# A nanobody against a Pasteurella YrhB domain-containing protein

A phenylalanine on a helix, met by several nanobody side chains, was the landmark of this site on the YrhB domain-containing protein from Pasteurella. Nothing was measured in a laboratory: every structure and outcome was computed.

Target sequence: MITKQYAQNKIEKLLKSDFKDQVVILEEATIESKFCWVFFYQSKKYIETQDFSYQLAGNAPYIVSKIDGAIEETGTAYNIAHYIDIFENKMKRSKI

Starting nanobody: EVQLVESGGGLVQAGGSLRLSCVASGITLSGRQLAWYRQPPGNERDWVATISGGSTHYADSVKGRFTVSRDNAKNTLYLQMNSLEPEDTATYYCWDFNGVIWGQGTLVTVSS

Numbering runs sequentially along each chain rather than by an antibody scheme, and all substitutions were in the binder. Initially, binder Trp47, Thr50, Ser52 and His57 surrounded that landmark, target Phe52. The binder's CDR3 loop lay across target Phe40 and the loops bearing Gln55 to Gly58 and Thr76 to Tyr78.

## 1. p.Ser52Glu/p.Val100Asn

In mutant p.Ser52Glu/p.Val100Asn, predicted binding was preserved. In CDR2, Ser52 had rested against target Phe52, which glutamate only grazed. In CDR3, Asn100 kept valine's contact with target Phe40. Binder Gln33 lost its hydrogen bond to target Tyr46. The starting nanobody remained the working design.

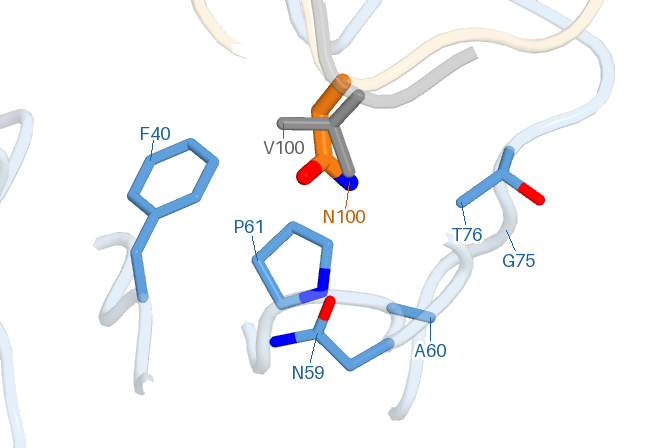
Close-up of p.Val100Asn, with the old side chain gray, the new one orange and target residues, including Phe40 and Asn59, blue. Only one of the repeated predictions is pictured each time, with dashes for its possible hydrogen bonds; the text goes by what most predictions agree on, which may be fewer bonds.

## 2. p.Asn98Asp

With p.Asn98Asp, affinity was expected to stay put. Neither side chain at this CDR3 position touched the target consistently, which may explain why the charge was tolerated. The substitution was not kept.

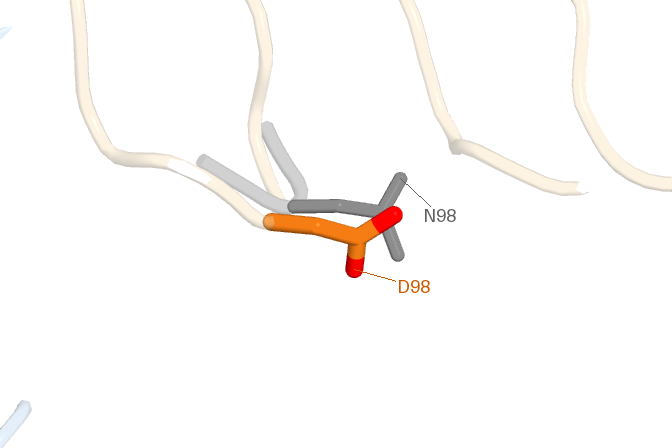
Close-up of p.Asn98Asp, with no target residue near enough to draw.

## 3. p.Ile101Gln

In the presence of p.Ile101Gln, modelled binding appeared enhanced. In CDR3, isoleucine had lain against target Ala77 and Tyr78; glutamine met Tyr78 and Asn79, a partly polar surface that plausibly suited an amide. Binder Gly99 gained a backbone hydrogen bond with target Ile80, and binder Val100 reached target Pro61. Binder Gln33 and Phe97 lost contact with target Tyr46 and Ala57, respectively. This became the working design.

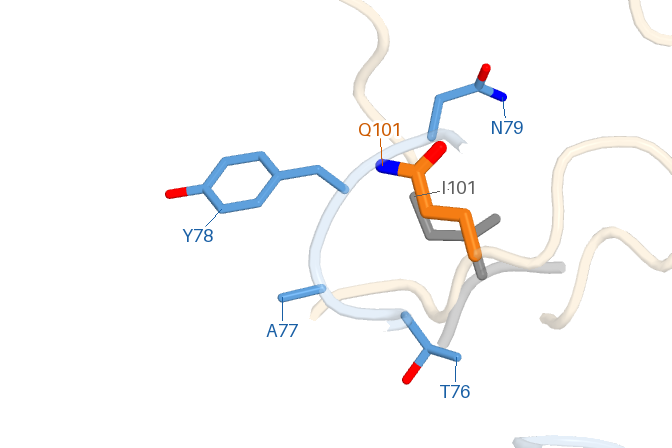
Substitution p.Ile101Gln beside target Ala77, Tyr78 and Asn79.

## 4. p.Phe97Tyr/p.Gln101Glu

In mutant p.Phe97Tyr/p.Gln101Glu, predicted binding was greatly diminished. In CDR3, Phe97 had touched target Gln55, and Gln101 target Tyr78 and Asn79. The variant could not be placed reliably and was dropped. A charge at 101 may have been costly to shield from water, but neither substitution was isolated here.

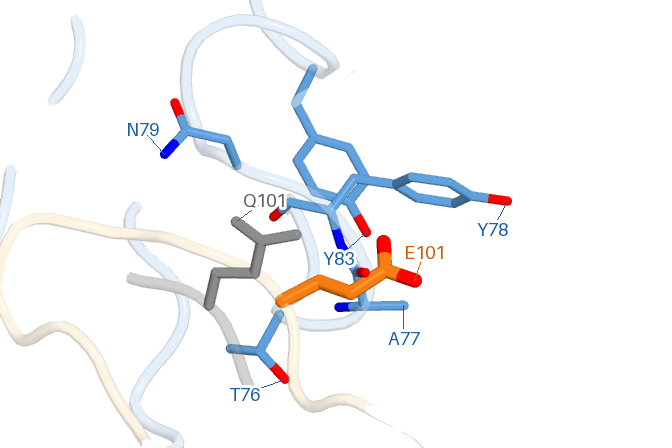
Substitution p.Gln101Glu laid onto the earlier pose, near target Tyr78 and Asn79.

## 5. p.Ile27Tyr/p.Val100Lys

With p.Ile27Tyr/p.Val100Lys, affinity was expected to fall sharply. Ile27 in CDR1 had merely brushed target Asn79, while binder Val100 had sat on target Phe40 and Pro61. No dependable complex emerged, and the pair was discarded. Lysine's charge might have suited that nonpolar patch poorly, though the bulkier residue 27 could also have mattered.

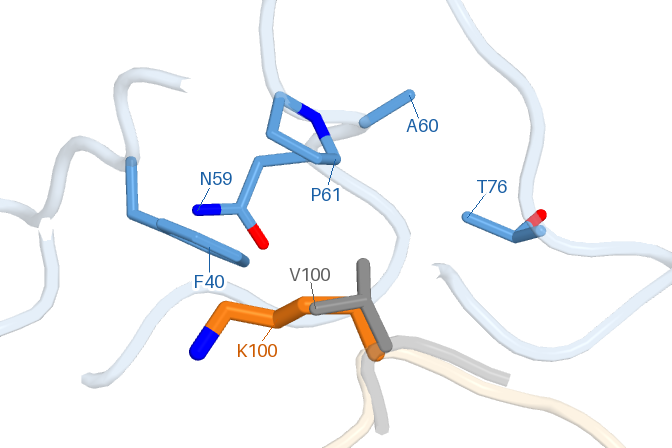
Substitution p.Val100Lys laid onto the earlier pose, near target Phe40 and Pro61.

## 6. p.Asn98Pro/p.Gly99Asn

In the presence of p.Asn98Pro/p.Gly99Asn, modelled binding appeared much weaker. Binder Asn98 had skimmed target Ile80, and binder Gly99 had bonded to its backbone; the new arrangement was uncertain. Introducing proline and removing glycine both restrict a backbone, so CDR3 perhaps lost its shape. Neither was kept.

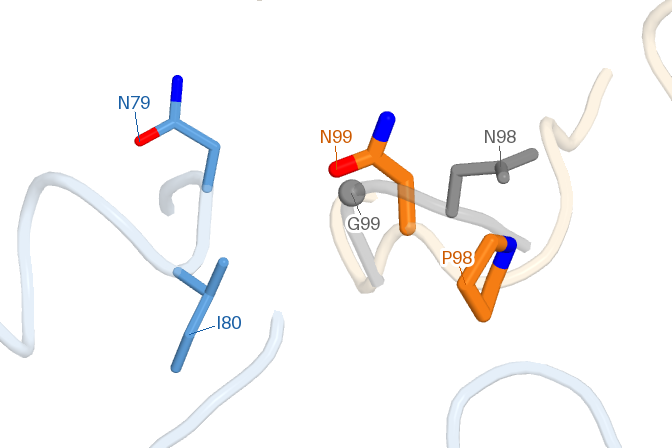
Substitutions p.Asn98Pro/p.Gly99Asn with target Asn79 and Ile80.

## 7. p.Ile27Leu/p.Phe97Leu

In mutant p.Ile27Leu/p.Phe97Leu, predicted binding dropped steeply. The old side chains had met target Asn79 (faintly) and Gln55, respectively, but the leucines could not be located with confidence. Both changes preserved hydrophobic character, suggesting that shape mattered. The working design stood.

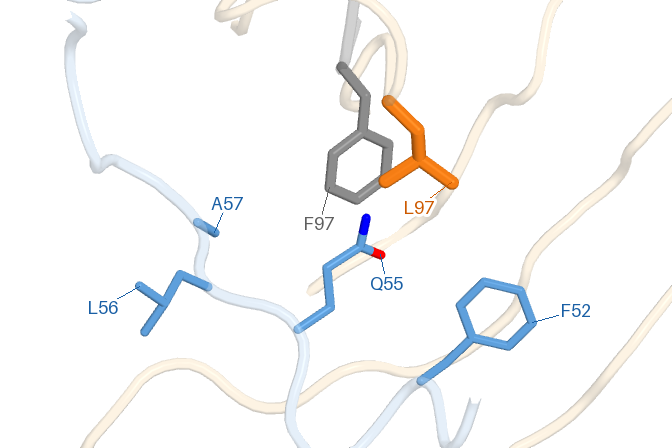
Substitution p.Phe97Leu with target Phe52, Gln55 and Ala57.

## 8. p.Ile27Leu/p.Thr50Ser

With p.Ile27Leu/p.Thr50Ser, affinity was expected to decrease greatly. Binder residue 27 lost its faint touch on target Asn79, while Ser50 in CDR2, a methyl group smaller than threonine, still met target Phe52. The backbone bond from binder Gly99 to target Ile80 disappeared. The small local changes did not readily explain so large a loss, and both were dropped.

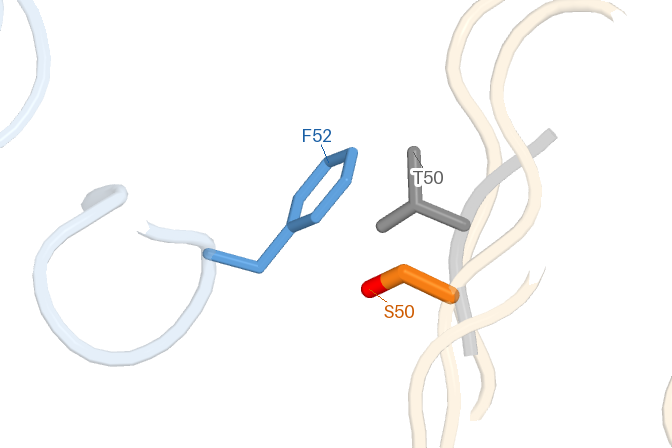
Substitution p.Thr50Ser beside target Phe52.

## 9. p.Phe97Tyr/p.Val100Asn

In the presence of p.Phe97Tyr/p.Val100Asn, modelled binding appeared enhanced. Binder Tyr97 kept the ring's contact with target Gln55 and added Ala57. Binder Asn100 stayed on target Phe40, trading contact with Pro61 for a hydrogen bond to the Asn59 backbone. Either substitution could have helped, and both joined Gln101 in the working design. Tyrosine's acceptance here pointed to glutamate as the likelier problem in design 4.

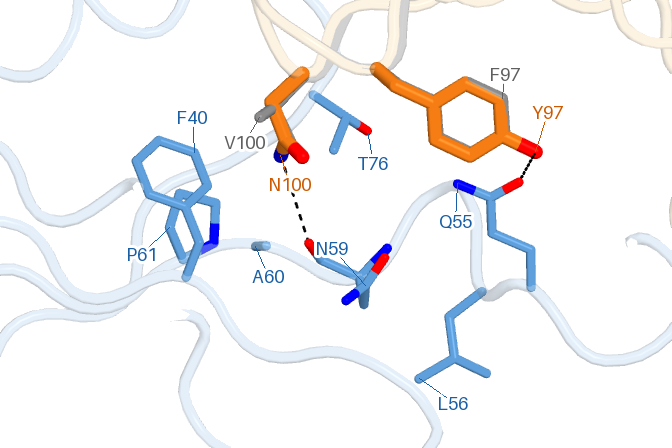
Substitutions p.Phe97Tyr/p.Val100Asn with target Phe40, Gln55 and Asn59.

## 10. p.Asn98Asp/p.Asn100Pro

In mutant p.Asn98Asp/p.Asn100Pro, predicted binding was enhanced. Binder residue 98 made no lasting contact before or after. Binder Pro100 gave up the bond to target Asn59 but nestled against Phe40, Pro61 and Thr76. Its compact ring plausibly fitted this patch and stiffened the loop. Since p.Asn98Asp alone had been neutral in the starting nanobody, proline was the likelier contributor. Both entered the working design.

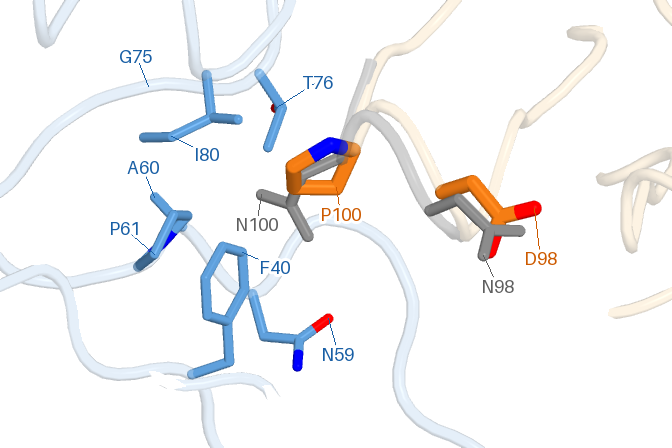
Substitutions p.Asn98Asp/p.Asn100Pro with target Phe40, Pro61 and Thr76.

## 11. p.Pro100Tyr/p.Gln101Val

With p.Pro100Tyr/p.Gln101Val, affinity was expected to decline sharply. Binder Tyr100 retained target Phe40 and Pro61 but exchanged Thr76 for Asn59. Binder Gln101 had bonded to the target's Ala77 backbone and touched Tyr78 and Asn79; valine, shorter and lacking an amide, kept only Tyr78. Hydrogen bonds from binder Tyr97 and Gly99 to target Gln55 and Ile80 also vanished, suggesting a shifted loop. The pair was discarded.

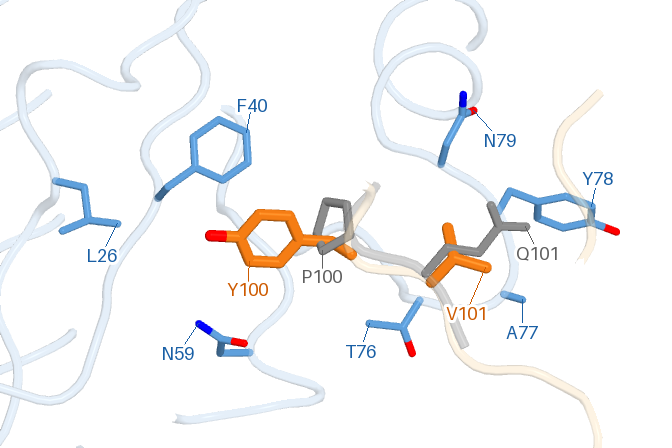
Substitutions p.Pro100Tyr/p.Gln101Val with target Phe40, Ala77 and Tyr78.

## 12. p.Gln33Thr/p.Tyr97Gln

In the presence of p.Gln33Thr/p.Tyr97Gln, modelled binding appeared greatly diminished. Gln33 in CDR1 had hydrogen-bonded to target Gln55, whereas the shorter threonine just grazed target Phe52. Binder Gln97 still bonded to target Gln55 but lacked tyrosine's packing, and binder Tyr37 lost its bond to that residue's backbone. A looser hold on this glutamine probably contributed. Neither substitution was kept.

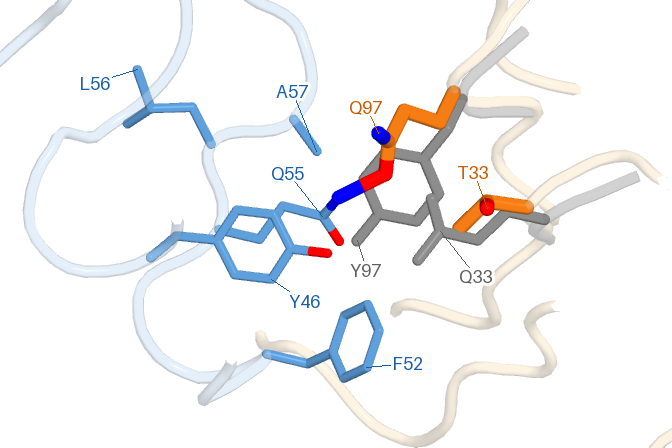
Substitutions p.Gln33Thr/p.Tyr97Gln with target Phe52 and Gln55.

## 13. p.Tyr97Asn/p.Pro100Leu

In mutant p.Tyr97Asn/p.Pro100Leu, predicted binding was diminished. Without tyrosine's bond and packing, binder Asn97 only brushed target Gln55 and Leu56. Binder Leu100 covered target Phe40 and Pro61 but not Thr76, and binder Tyr37 again lost its hydrogen bond. Either substitution could have been responsible, and the working design stood.

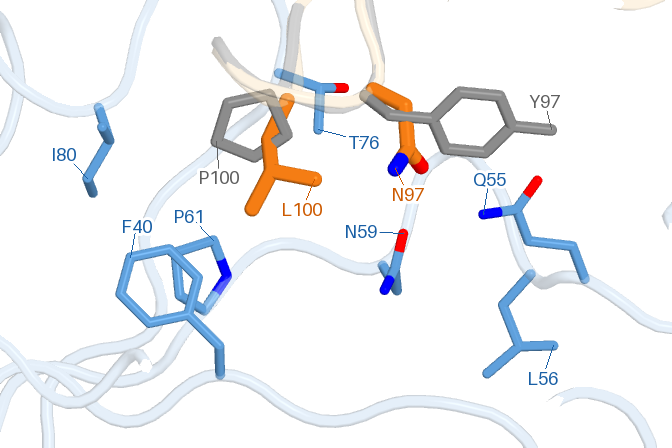
Substitutions p.Tyr97Asn/p.Pro100Leu with target Phe40, Gln55 and Pro61.

## 14. p.Thr50Asp/p.Gly99Trp

With p.Thr50Asp/p.Gly99Trp, affinity was expected to fall steeply. Binder Thr50 had touched target Phe52, and binder Gly99 had bonded with target Ile80. The variant gave no trustworthy pose and was dropped. A charge against an aromatic ring and great bulk in place of glycine were both plausible causes.

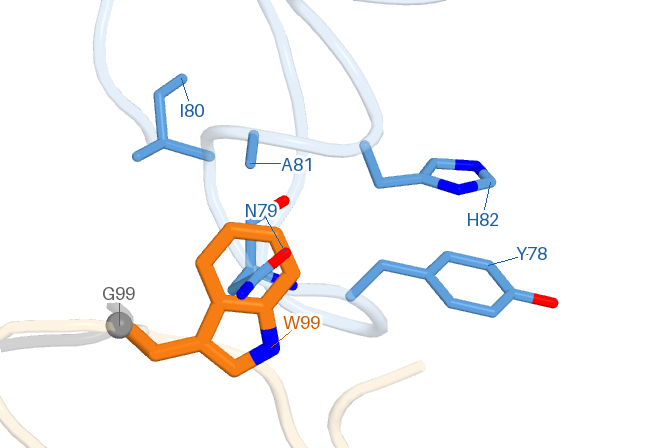
Substitution p.Gly99Trp laid onto the earlier pose, near target Asn79 and Ile80.

## 15. p.Tyr97Phe

In the presence of p.Tyr97Phe, modelled binding appeared diminished. The ring still lay against target Gln55, but the hydrogen bond went with the hydroxyl, and a new contact between binder Glu1 and target Tyr78 did not compensate. This lone substitution suggested that the hydroxyl was useful, and Tyr97 stayed.

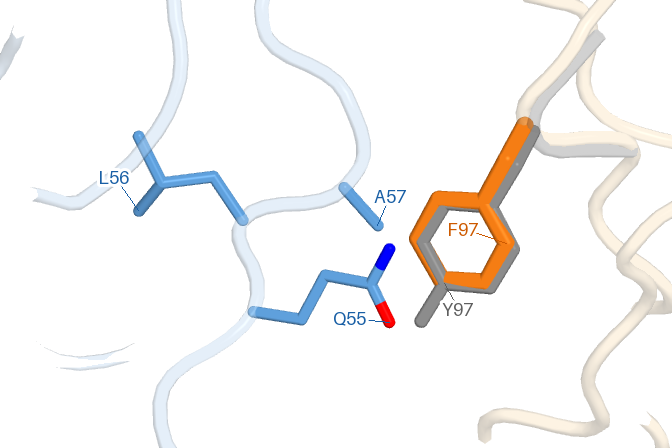
Substitution p.Tyr97Phe beside target Gln55, Leu56 and Ala57.

## 16. p.Tyr97Leu

In mutant p.Tyr97Leu, predicted binding was greatly diminished, and the binder's placement became uncertain. Leucine offered target Gln55 neither tyrosine's flat ring nor its hydroxyl. The larger loss than with phenylalanine suggested that hydrophobicity alone was insufficient. Tyrosine was retained.

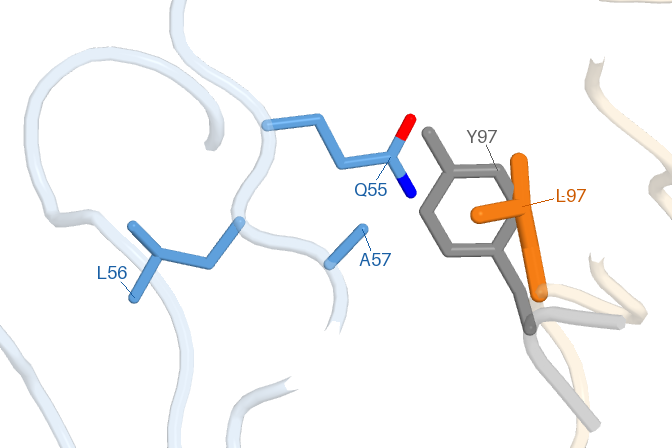
Substitution p.Tyr97Leu laid onto the earlier pose, near target Gln55 and Leu56.

## 17. p.Tyr97Thr

With p.Tyr97Thr, affinity was expected to decrease greatly. No reliable new contacts could be read. Threonine's hydroxyl sits close to the backbone, so it probably could not reproduce tyrosine's reach and packing at target Gln55. The working design was unchanged.

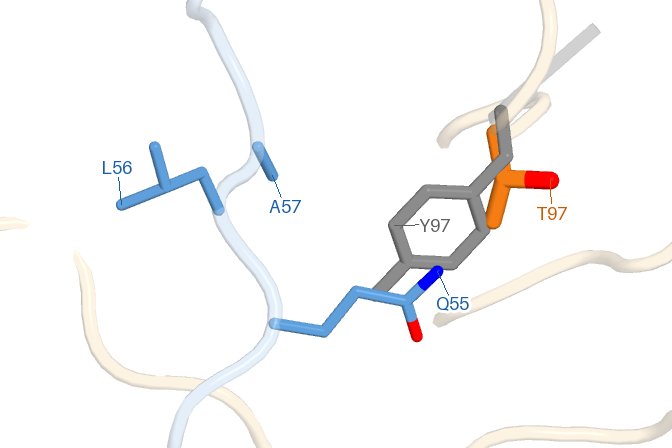
Substitution p.Tyr97Thr laid onto the earlier pose, near target Gln55 and Ala57.

## 18. p.Tyr97His/p.Pro100Ile

In the presence of p.Tyr97His/p.Pro100Ile, modelled binding appeared far weaker. Histidine shrank the ring that had engaged target Gln55, and isoleucine removed proline's constraint beside target Phe40, Pro61 and Thr76. Without a dependable pose the cause remained open, and neither was kept.

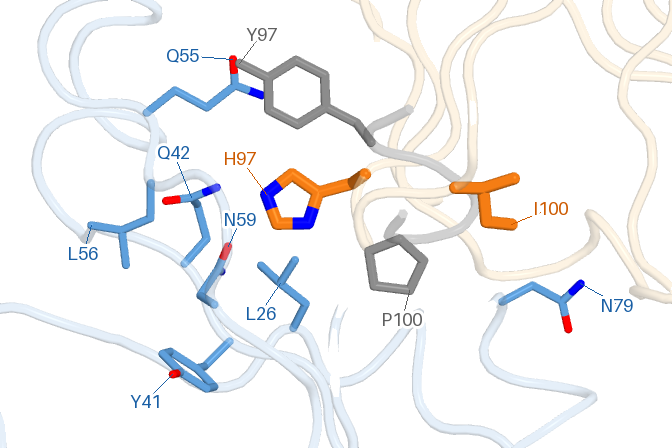
Substitutions p.Tyr97His/p.Pro100Ile laid onto the earlier pose, near target Gln55 and Asn59.

## What this target wants from a binder

Design 10 was the best overall, with predicted binding far better than the starting nanobody's. It carried p.Phe97Tyr/p.Asn98Asp/p.Val100Pro/p.Ile101Gln, all in CDR3.

Final sequence: EVQLVESGGGLVQAGGSLRLSCVASGITLSGRQLAWYRQPPGNERDWVATISGGSTHYADSVKGRFTVSRDNAKNTLYLQMNSLEPEDTATYYCWDYDGPQWGQGTLVTVSS

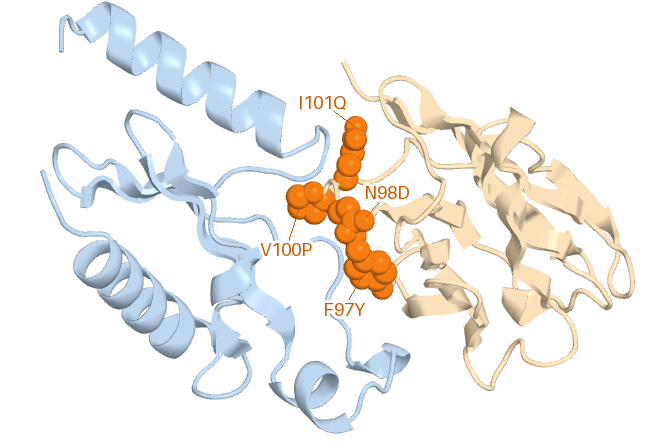
The final complex, with the target pale blue, the binder pale orange and the side chains that differ from the start as orange spheres.

The predictions favored tyrosine at binder position 97, with its ring and hydroxyl engaging target Gln55. They favored compact proline at 100 against target Phe40, Pro61 and Thr76, and a long neutral amide at 101 along target Ala77 to Asn79. Binder position 98 accepted asparagine or aspartate.

They also favored keeping binder Gly99 for its backbone bond with target Ile80, binder Gln33 for target Gln55, binder Thr50 on target Phe52, and binder Ile27, although these four were changed only in pairs. Binder aromatics that were never varied supplied much of the remaining interface: Trp47 and His57 at target Phe52, and Tyr37, Trp95 and Trp102 around target Ala57.

The predictions most clearly disfavored leucine or threonine at binder position 97. Less certainly, since the evidence came from paired substitutions, they argued against aspartate at 50, proline at 98, larger residues at 99, lysine or large side chains at 100, and glutamate or valine at 101.